User: How does this starting minibinder sit on its target, a bacterial tetratricopeptide repeat protein?

Target: MALLLSSCALPKIVVMEDKLTAEQHNDLGFVYEQKGIFDFAEKEYLLAVNKRKDWHVPYFNLGNLAFKMGDYKKSENFFRAALNYDPNNSDVMNNLANALLMQQRHREARQMIEQALRIKNKEEYLDTLGTIQKSENSAPH

Binder: MRRKRASDDDGDDDDDDEDEIIFALMEDMVSDVLDNPGVSVEDIKARYKEQYRDNPQAQIVIDEAAARLEELR

Predicted structure:
Amino acid sequence: MALLLSSCALPKIVVMEDKLTAEQHNDLGFVYEQKGIFDFAEKEYLLAVNKRKDWHVPYFNLGNLAFKMGDYKKSENFFRAALNYDPNNSDVMNNLANALLMQQRHREARQMIEQALRIKNKEEYLDTLGTIQKSENSAPH
Amino acid sequence: MRRKRASDDDGDDDDDDEDEIIFALMEDMVSDVLDNPGVSVEDIKARYKEQYRDNPQAQIVIDEAAARLEELR
């Protein structure tokens, strides 16, 4: 009797159940990002990750968001997580190459974009390779 | 840099129409809240809940999005 009534004597903390799916969290994050509300976008993408931990898409979106915000190390970490769950995703490789380039890691950037090009020949990837090569030729190292 | 929505990656036939409806709803509702600071989030929520009264998934999304949008205000 006391334990059954202890839900009255030990008040339940009412926690809002998260009723959105991983897909809906990711989509809401994308909407916030399009509107420039980056902290809310990040929160929603992280909730998508929490709901479906082996799904590469919100990691990819988190990587892109971090890149846009200028945190290239955070961007790299999220893109590597995306590749862990989708290892042959050449779009993620291209964006990882750009994050590595922004960190002045030219050899690693070139190796990554060359891997993307071996999977799929896209003009965007060729442009990324060209940017890396130009930066290698101008690097003070 | 390319971003991905859920629907871009999965490509399922029957769920694509519902996903597009829900995405458009999210875009419209977020925009309405941002563009109309003189209108309460509760009033905007009520309009969307009536518009989508026959869509149970939309009802869930409207409730959750409205709660988040109150934090913006």

Advisor: The binder's opening loop lies along the target's Phe30, Phe60 and Asn61. Its first helix covers the target's Leu28, Val31 and Tyr32, and its third runs from the target's Lys19 to Phe40. All structures and binding changes here are computed, not measured. Each variant is compared with the baseline, the best design so far.

User: Binder Arg2 forms a salt bridge with target Asp91, while binder Asp9 grazes target His56 and Val57. Does swapping Arg2 to His and Asp9 to Val strengthen or weaken the complex?

Advisor: Neither, in the prediction. His2 trades the salt bridge for packing on target Phe60 and Asp91 and a backbone hydrogen bond to Asn95, perhaps an even exchange. Val9 stays peripheral.

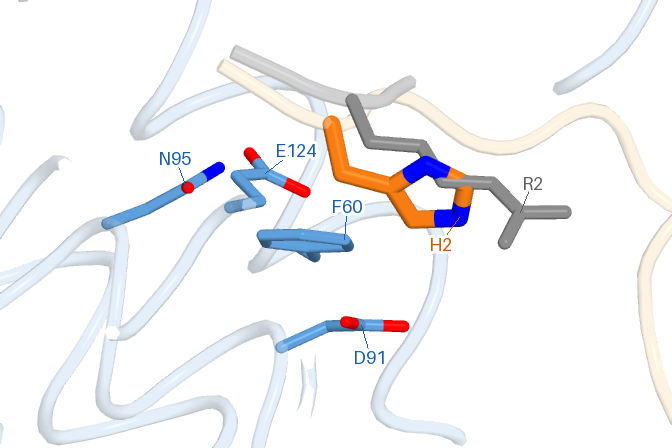
Arg2 to His near target Phe60, Asp91 and Asn95, with the old side chain gray, the new orange and target residues blue. Each close-up shows one of several predicted models, with close polar atoms joined by dashes; a bond that most other predictions lack is treated as absent in the text.

User: Binder Ala6 touches target Glu23, Asp27 and Trp55, and binder Leu72 touches target Ile37 and Phe40. Does Ala6 to Val with Leu72 to Met improve binding?

Advisor: No, it is predicted to be roughly neutral. Val6 only brushes Asp27, while Met72 covers the same greasy patch as leucine.

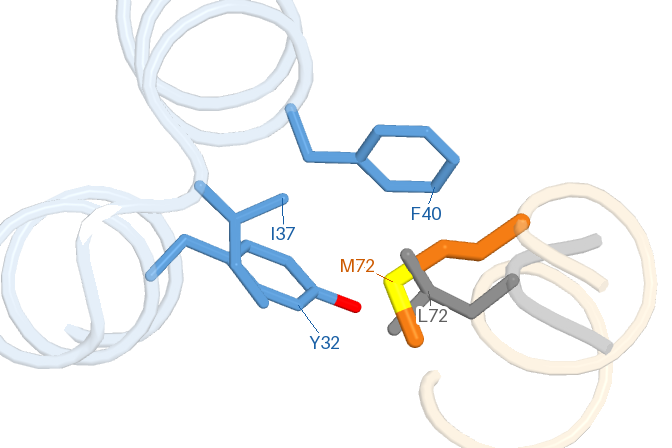
Leu72 to Met beside target Ile37 and Phe40.

User: Binder Lys4 rests on target Phe60, with backbone hydrogen bonds to Asn26 and Asn61. Binder Gln57 hydrogen-bonds to target Gln24. Does binding survive Lys4 to Tyr with Gln57 to Glu?

Advisor: Yes, and predicted binding improves, making this the baseline. Tyr4 keeps those contacts, adds packing on target Val57 and hydrogen-bonds to Asp91. Glu57 still bonds to Gln24, and binder Arg5 gains a salt bridge with target Asp27. The ring may fill its site better, but neither swap can take sole credit.

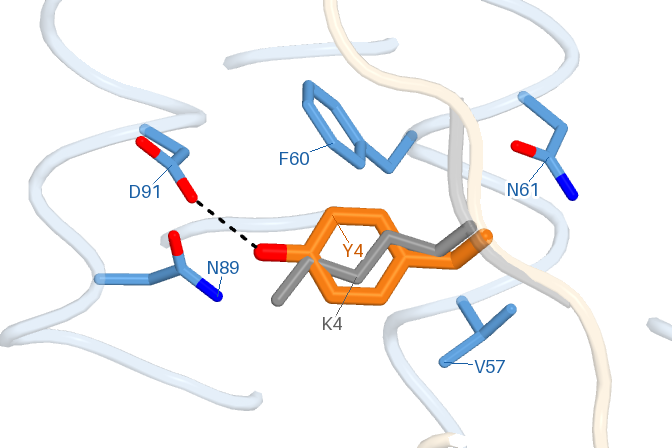
Lys4 to Tyr among target Val57, Phe60 and Asp91.

User: Binder Arg68 forms a salt bridge with target Glu44. Does Arg68 to Phe, with Tyr4 to Leu at target Val57 and Phe60, improve complementarity?

Advisor: No, modelled binding worsens. Phe68 packs against target Tyr32, Phe40, Glu44 and Leu47 but cannot pair charges, and Leu4 loses the Asp91 bond. Either swap could be responsible.

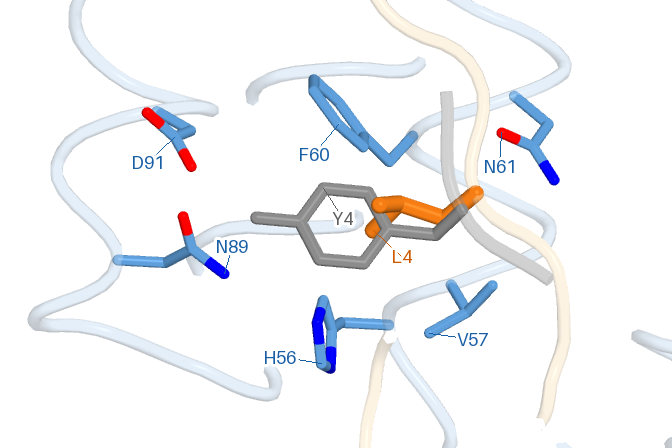
Tyr4 to Leu near target Val57, Phe60 and Asp91.

User: Binder Gly11 has no lasting contact. My colleague thinks Gly11 to Asp, with Tyr4 to Arg at that Phe60 site, binds more poorly. Is that true?

Advisor: No, predicted binding is comparable. Asp11 stays free, Arg4 only skims target Asn26, Asp27 and Phe30, and binder Met1 loses contacts. Those losses leave the tie unexplained.

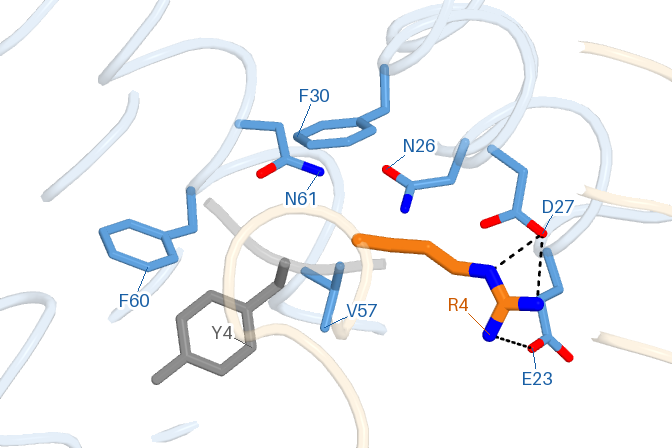
Tyr4 to Arg with target Asn26, Asp27, Phe30 and Phe60.

User: Binder Met26 lies against target Gln24, Asp27 and Leu28. Up, down or flat for Met26 to Gln?

Advisor: Down, as modelled. Gln26 hydrogen-bonds to the target's Gln24 backbone and still touches Leu28, but leaves Asp27. A polar amide probably suits the leucine surface less than methionine does.

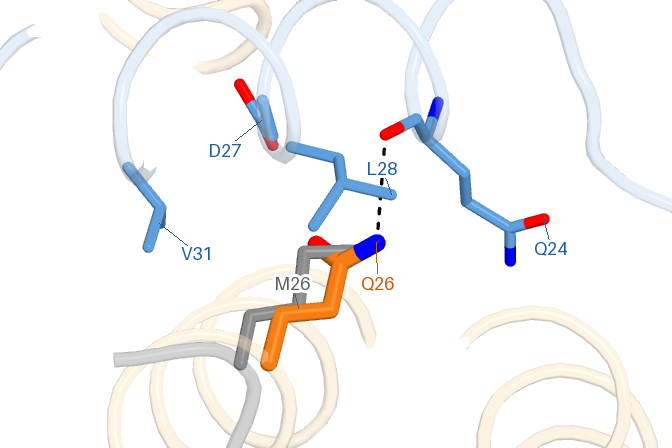
Met26 to Gln beside target Gln24, Asp27 and Leu28.

User: Binder Phe23 sits on target Asp27, Phe30 and Val31. Does Phe23 to Trp, with Tyr4 to Ile at target Val57 and Phe60, strengthen or weaken the complex?

Advisor: It is predicted to weaken it. Trp23 keeps the same partners, Ile4 lacks the Asp91 bond, and binder Arg5 loses its salt bridge. This variant cannot separate the two swaps.

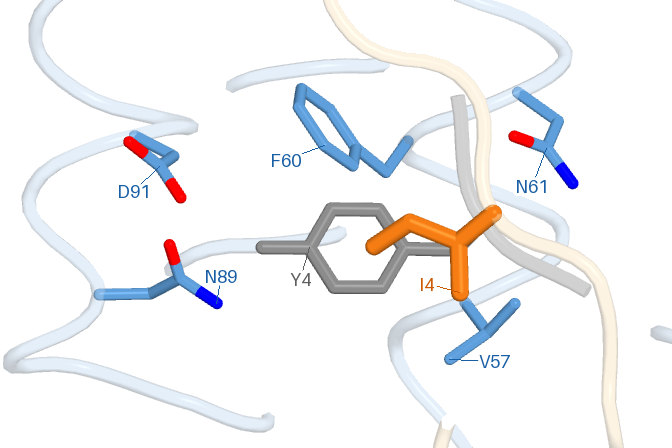
Tyr4 to Ile near target Val57, Phe60 and Asp91.

User: Binder Tyr4 offers its hydroxyl to target Asp91. Does Tyr4 to Phe improve binding?

Advisor: No, the computed effect is about neutral. Phe4 keeps the packing and backbone bonds, so the hydroxyl seems dispensable.

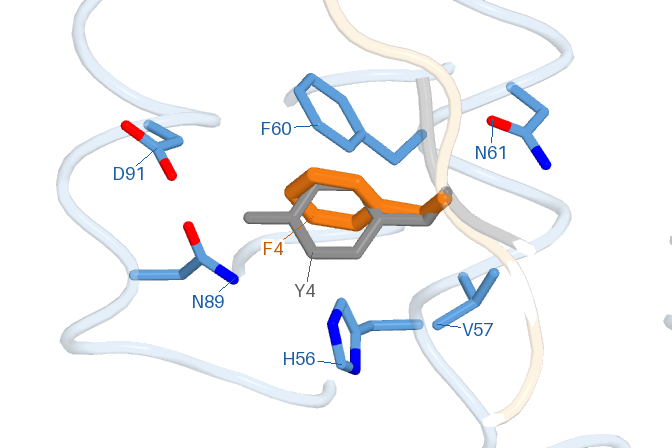
Tyr4 to Phe among target Val57, Phe60 and Asp91.

User: Binder Glu70, in the third helix, has no steady partner. Does binding survive Glu70 to Gln?

Advisor: Yes, it is expected to stay intact. Gln70 finds no partner either, so this charge probably matters little.

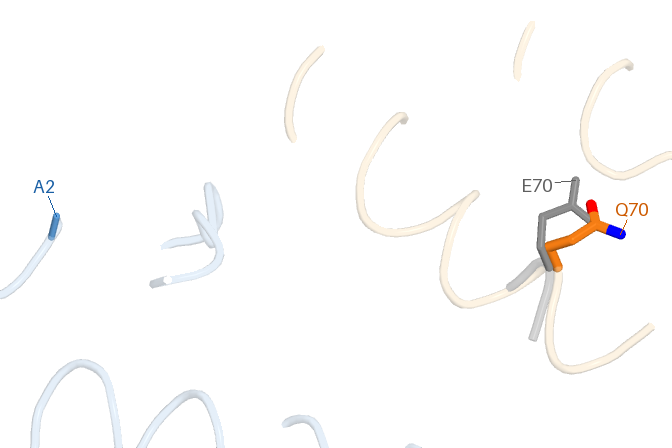
Glu70 to Gln with target Ala2.

User: Does Phe23 to Trp alone improve complementarity with target Asp27, Phe30 and Val31?

Advisor: No, predicted binding worsens. Trp23 touches all three, but binder Tyr4 slips off target Val57 and binder Arg5 loses its Asp27 bridge. The larger ring may disturb the neighboring loop, and could explain the earlier paired result.

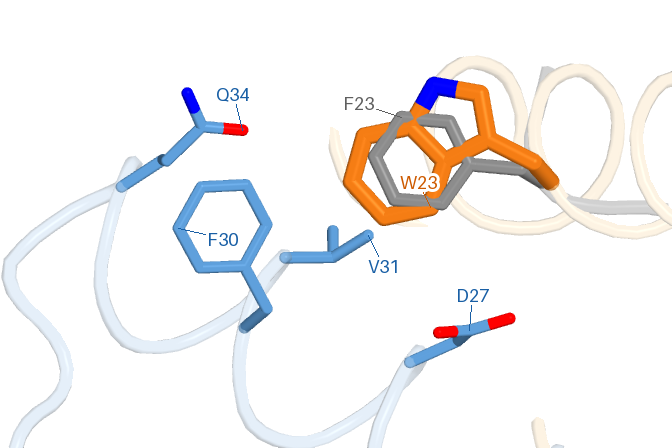
Phe23 to Trp against target Asp27, Phe30 and Val31.

User: Binder Glu64 touches target Lys19 and Leu20, close to Asp18. Is my colleague right that Glu64 to Gln binds more poorly?

Advisor: No, it is predicted to bind more strongly and becomes the baseline. Gln64 hydrogen-bonds to Asp18 and the backbone of Lys19 and Leu20. The neutral amide likely relieves repulsion and supplies a hydrogen-bond donor, outweighing binder Glu71's lost salt bridge with target Lys43.

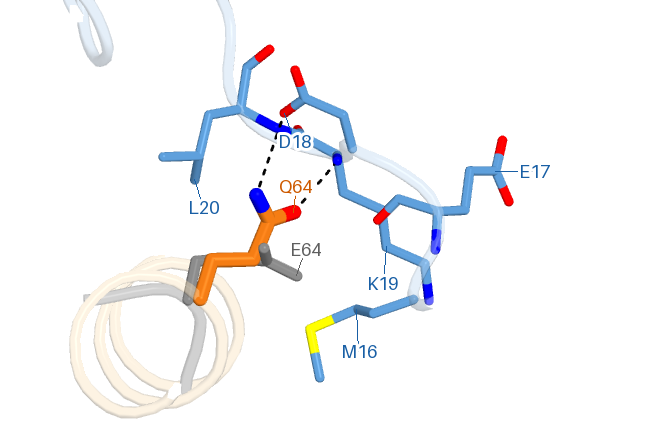
Glu64 to Gln beside target Asp18, Lys19 and Leu20.

User: Binder Arg3 touches target Phe30 and pairs with Glu33, near the like-charged Lys68. Up, down or flat for Arg3 to Pro, with Met26 to Ile at target Gln24, Asp27 and Leu28?

Advisor: Flat, in the prediction. Pro3 still touches Phe30 and Glu33, shedding both attraction and repulsion. Ile26 packs against target Leu28 and Val31, consistent with a preference for nonpolar side chains there.

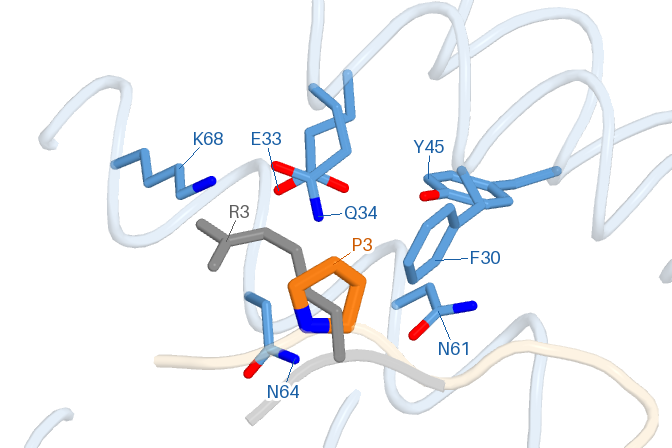
Arg3 to Pro near target Phe30, Glu33 and Lys68.

User: Binder Arg5 pairs with target Asp27 and rests on Phe30, while binder Ile22 grazes target Gln24. Does Arg5 to Lys with Ile22 to Phe strengthen or weaken the complex?

Advisor: It weakens it greatly, as modelled. Lys5 hardly reaches Asp27, Phe22 remains marginal, and binder Met26 leaves target Gln24. The bridge also vanished in the previous, neutral variant, so its loss alone seems insufficient.

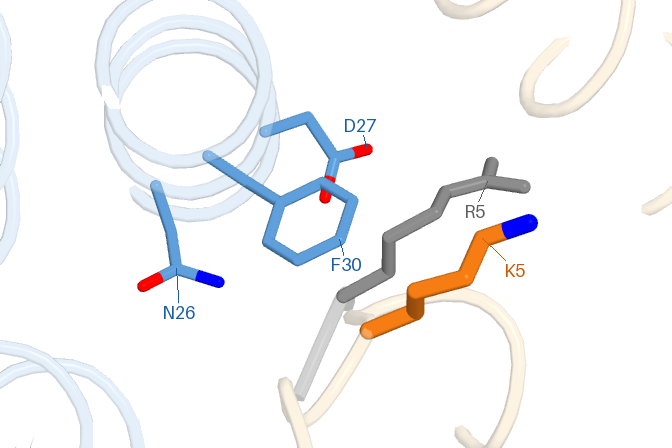
Arg5 to Lys near target Asp27 and Phe30.

User: Binder Leu69 rests on target Tyr32. Does Leu69 to Gln, with Phe23 to Ile at target Asp27, Phe30 and Val31, improve binding?

Advisor: No, predicted binding is far worse. Ile23 keeps only Asp27, and Gln69 scarcely meets Tyr32. Losing hydrophobic cover at both sites is a plausible cause, though their shares are unknown.

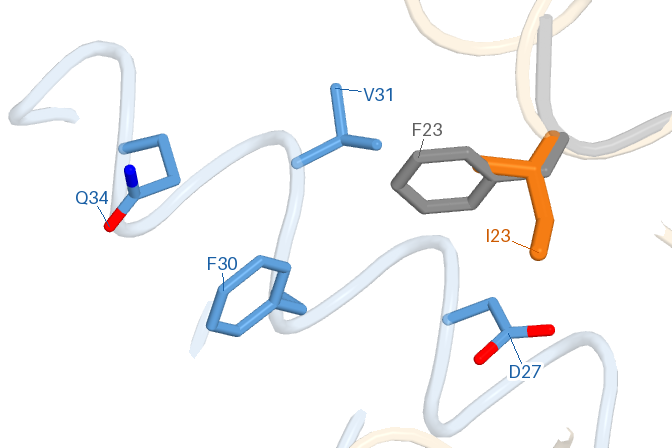
Phe23 to Ile beside target Asp27, Phe30 and Val31.

User: Binder Ile60 leans on target Lys19. Does binding survive Ile60 to Thr?

Advisor: Yes, intact in the prediction. Threonine, also branched, keeps that contact, suggesting the site tolerates some polarity.

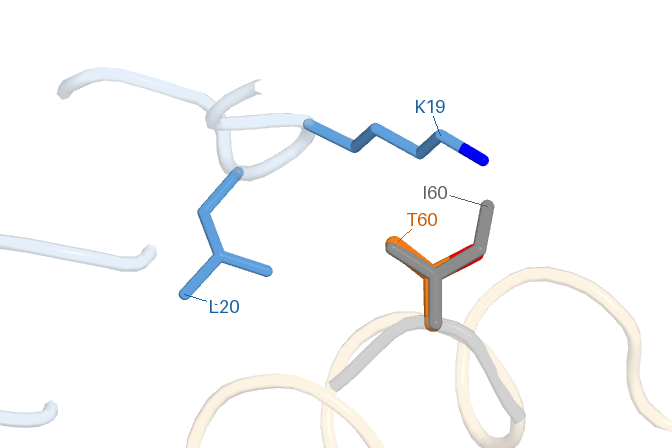
Ile60 to Thr beside target Lys19 and Leu20.

User: Binder Arg3 engages target Phe30 and Glu33, and binder Tyr4 engages target Val57 and Phe60. Does Arg3 to Lys with Tyr4 to Arg improve complementarity?

Advisor: No, computed binding is essentially unchanged. Neither new residue holds a steady contact, so the contacts do not explain the tie.

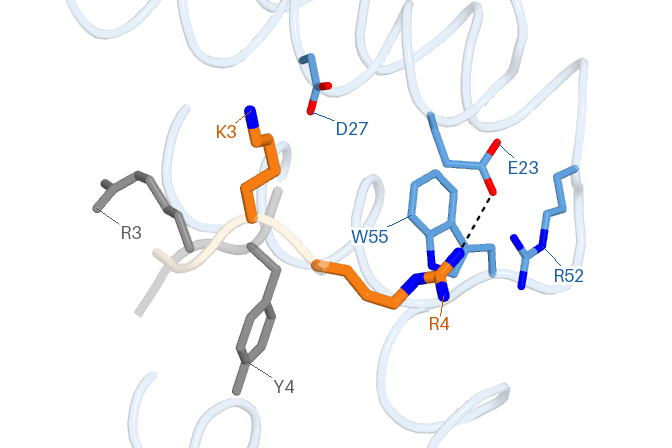
Arg3 to Lys and Tyr4 to Arg, with the old binder overlaid on the new pose, near target Glu23, Asp27 and Trp55.

User: Binder Arg5 and Ala6 both contact target Asp27. My colleague expects Arg5 to Asn with Ala6 to Asn to bind more poorly. Would you agree?

Advisor: No, predicted binding is comparable, though the pose shifts. Asn5 has no stable partner, and Asn6 hydrogen-bonds to target Asn89. Binder Arg3 takes over the Asp27 salt bridge, which may compensate.

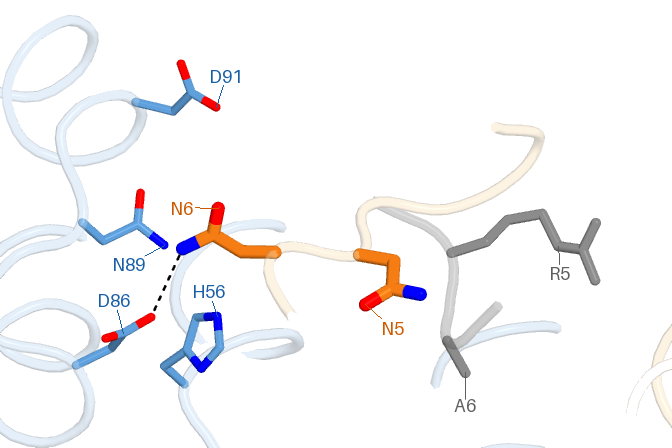
Arg5 to Asn and Ala6 to Asn, with the old binder overlaid on the new pose, near target Asn89 and Asp91.

User: Which design comes out best?

Advisor: The one carrying Lys4 to Tyr, Gln57 to Glu and Glu64 to Gln, which has a confidently modelled interface and better predicted binding than the start: MRRYRASDDDGDDDDDDEDEIIFALMEDMVSDVLDNPGVSVEDIKARYKEQYRDNPEAQIVIDQAAARLEELR

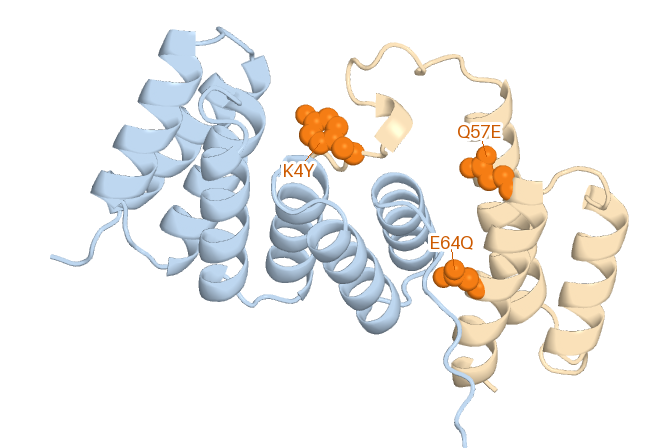
The final complex, with the target pale blue, the binder pale orange and the changed side chains as orange spheres.

User: What does this target want from a binder?

Advisor: The clearest evidence lies in the binder's helices. The predictions favor Phe at 23 against target Phe30 and Val31, a nonpolar residue such as Met at 26 against target Leu28, and a neutral amide at 64 beside target Asp18. On evidence from paired swaps, they also favor keeping Leu69 on target Tyr32 and Arg68 opposite target Glu44.

In the binder's loop, Tyr or Phe at 4 suits target Val57 and Phe60, ideally alongside Glu57, with which the gain appeared. Yet variants with Arg4 also tie, and the loop seems able to rearrange. Binder positions 60, 70 and 72 tolerate the conservative swaps tried.

The predictions argue against Trp at 23, Gln at 26 and a negative charge at 64, and most strongly against pairing Lys5 with Phe22, or Ile23 with Gln69.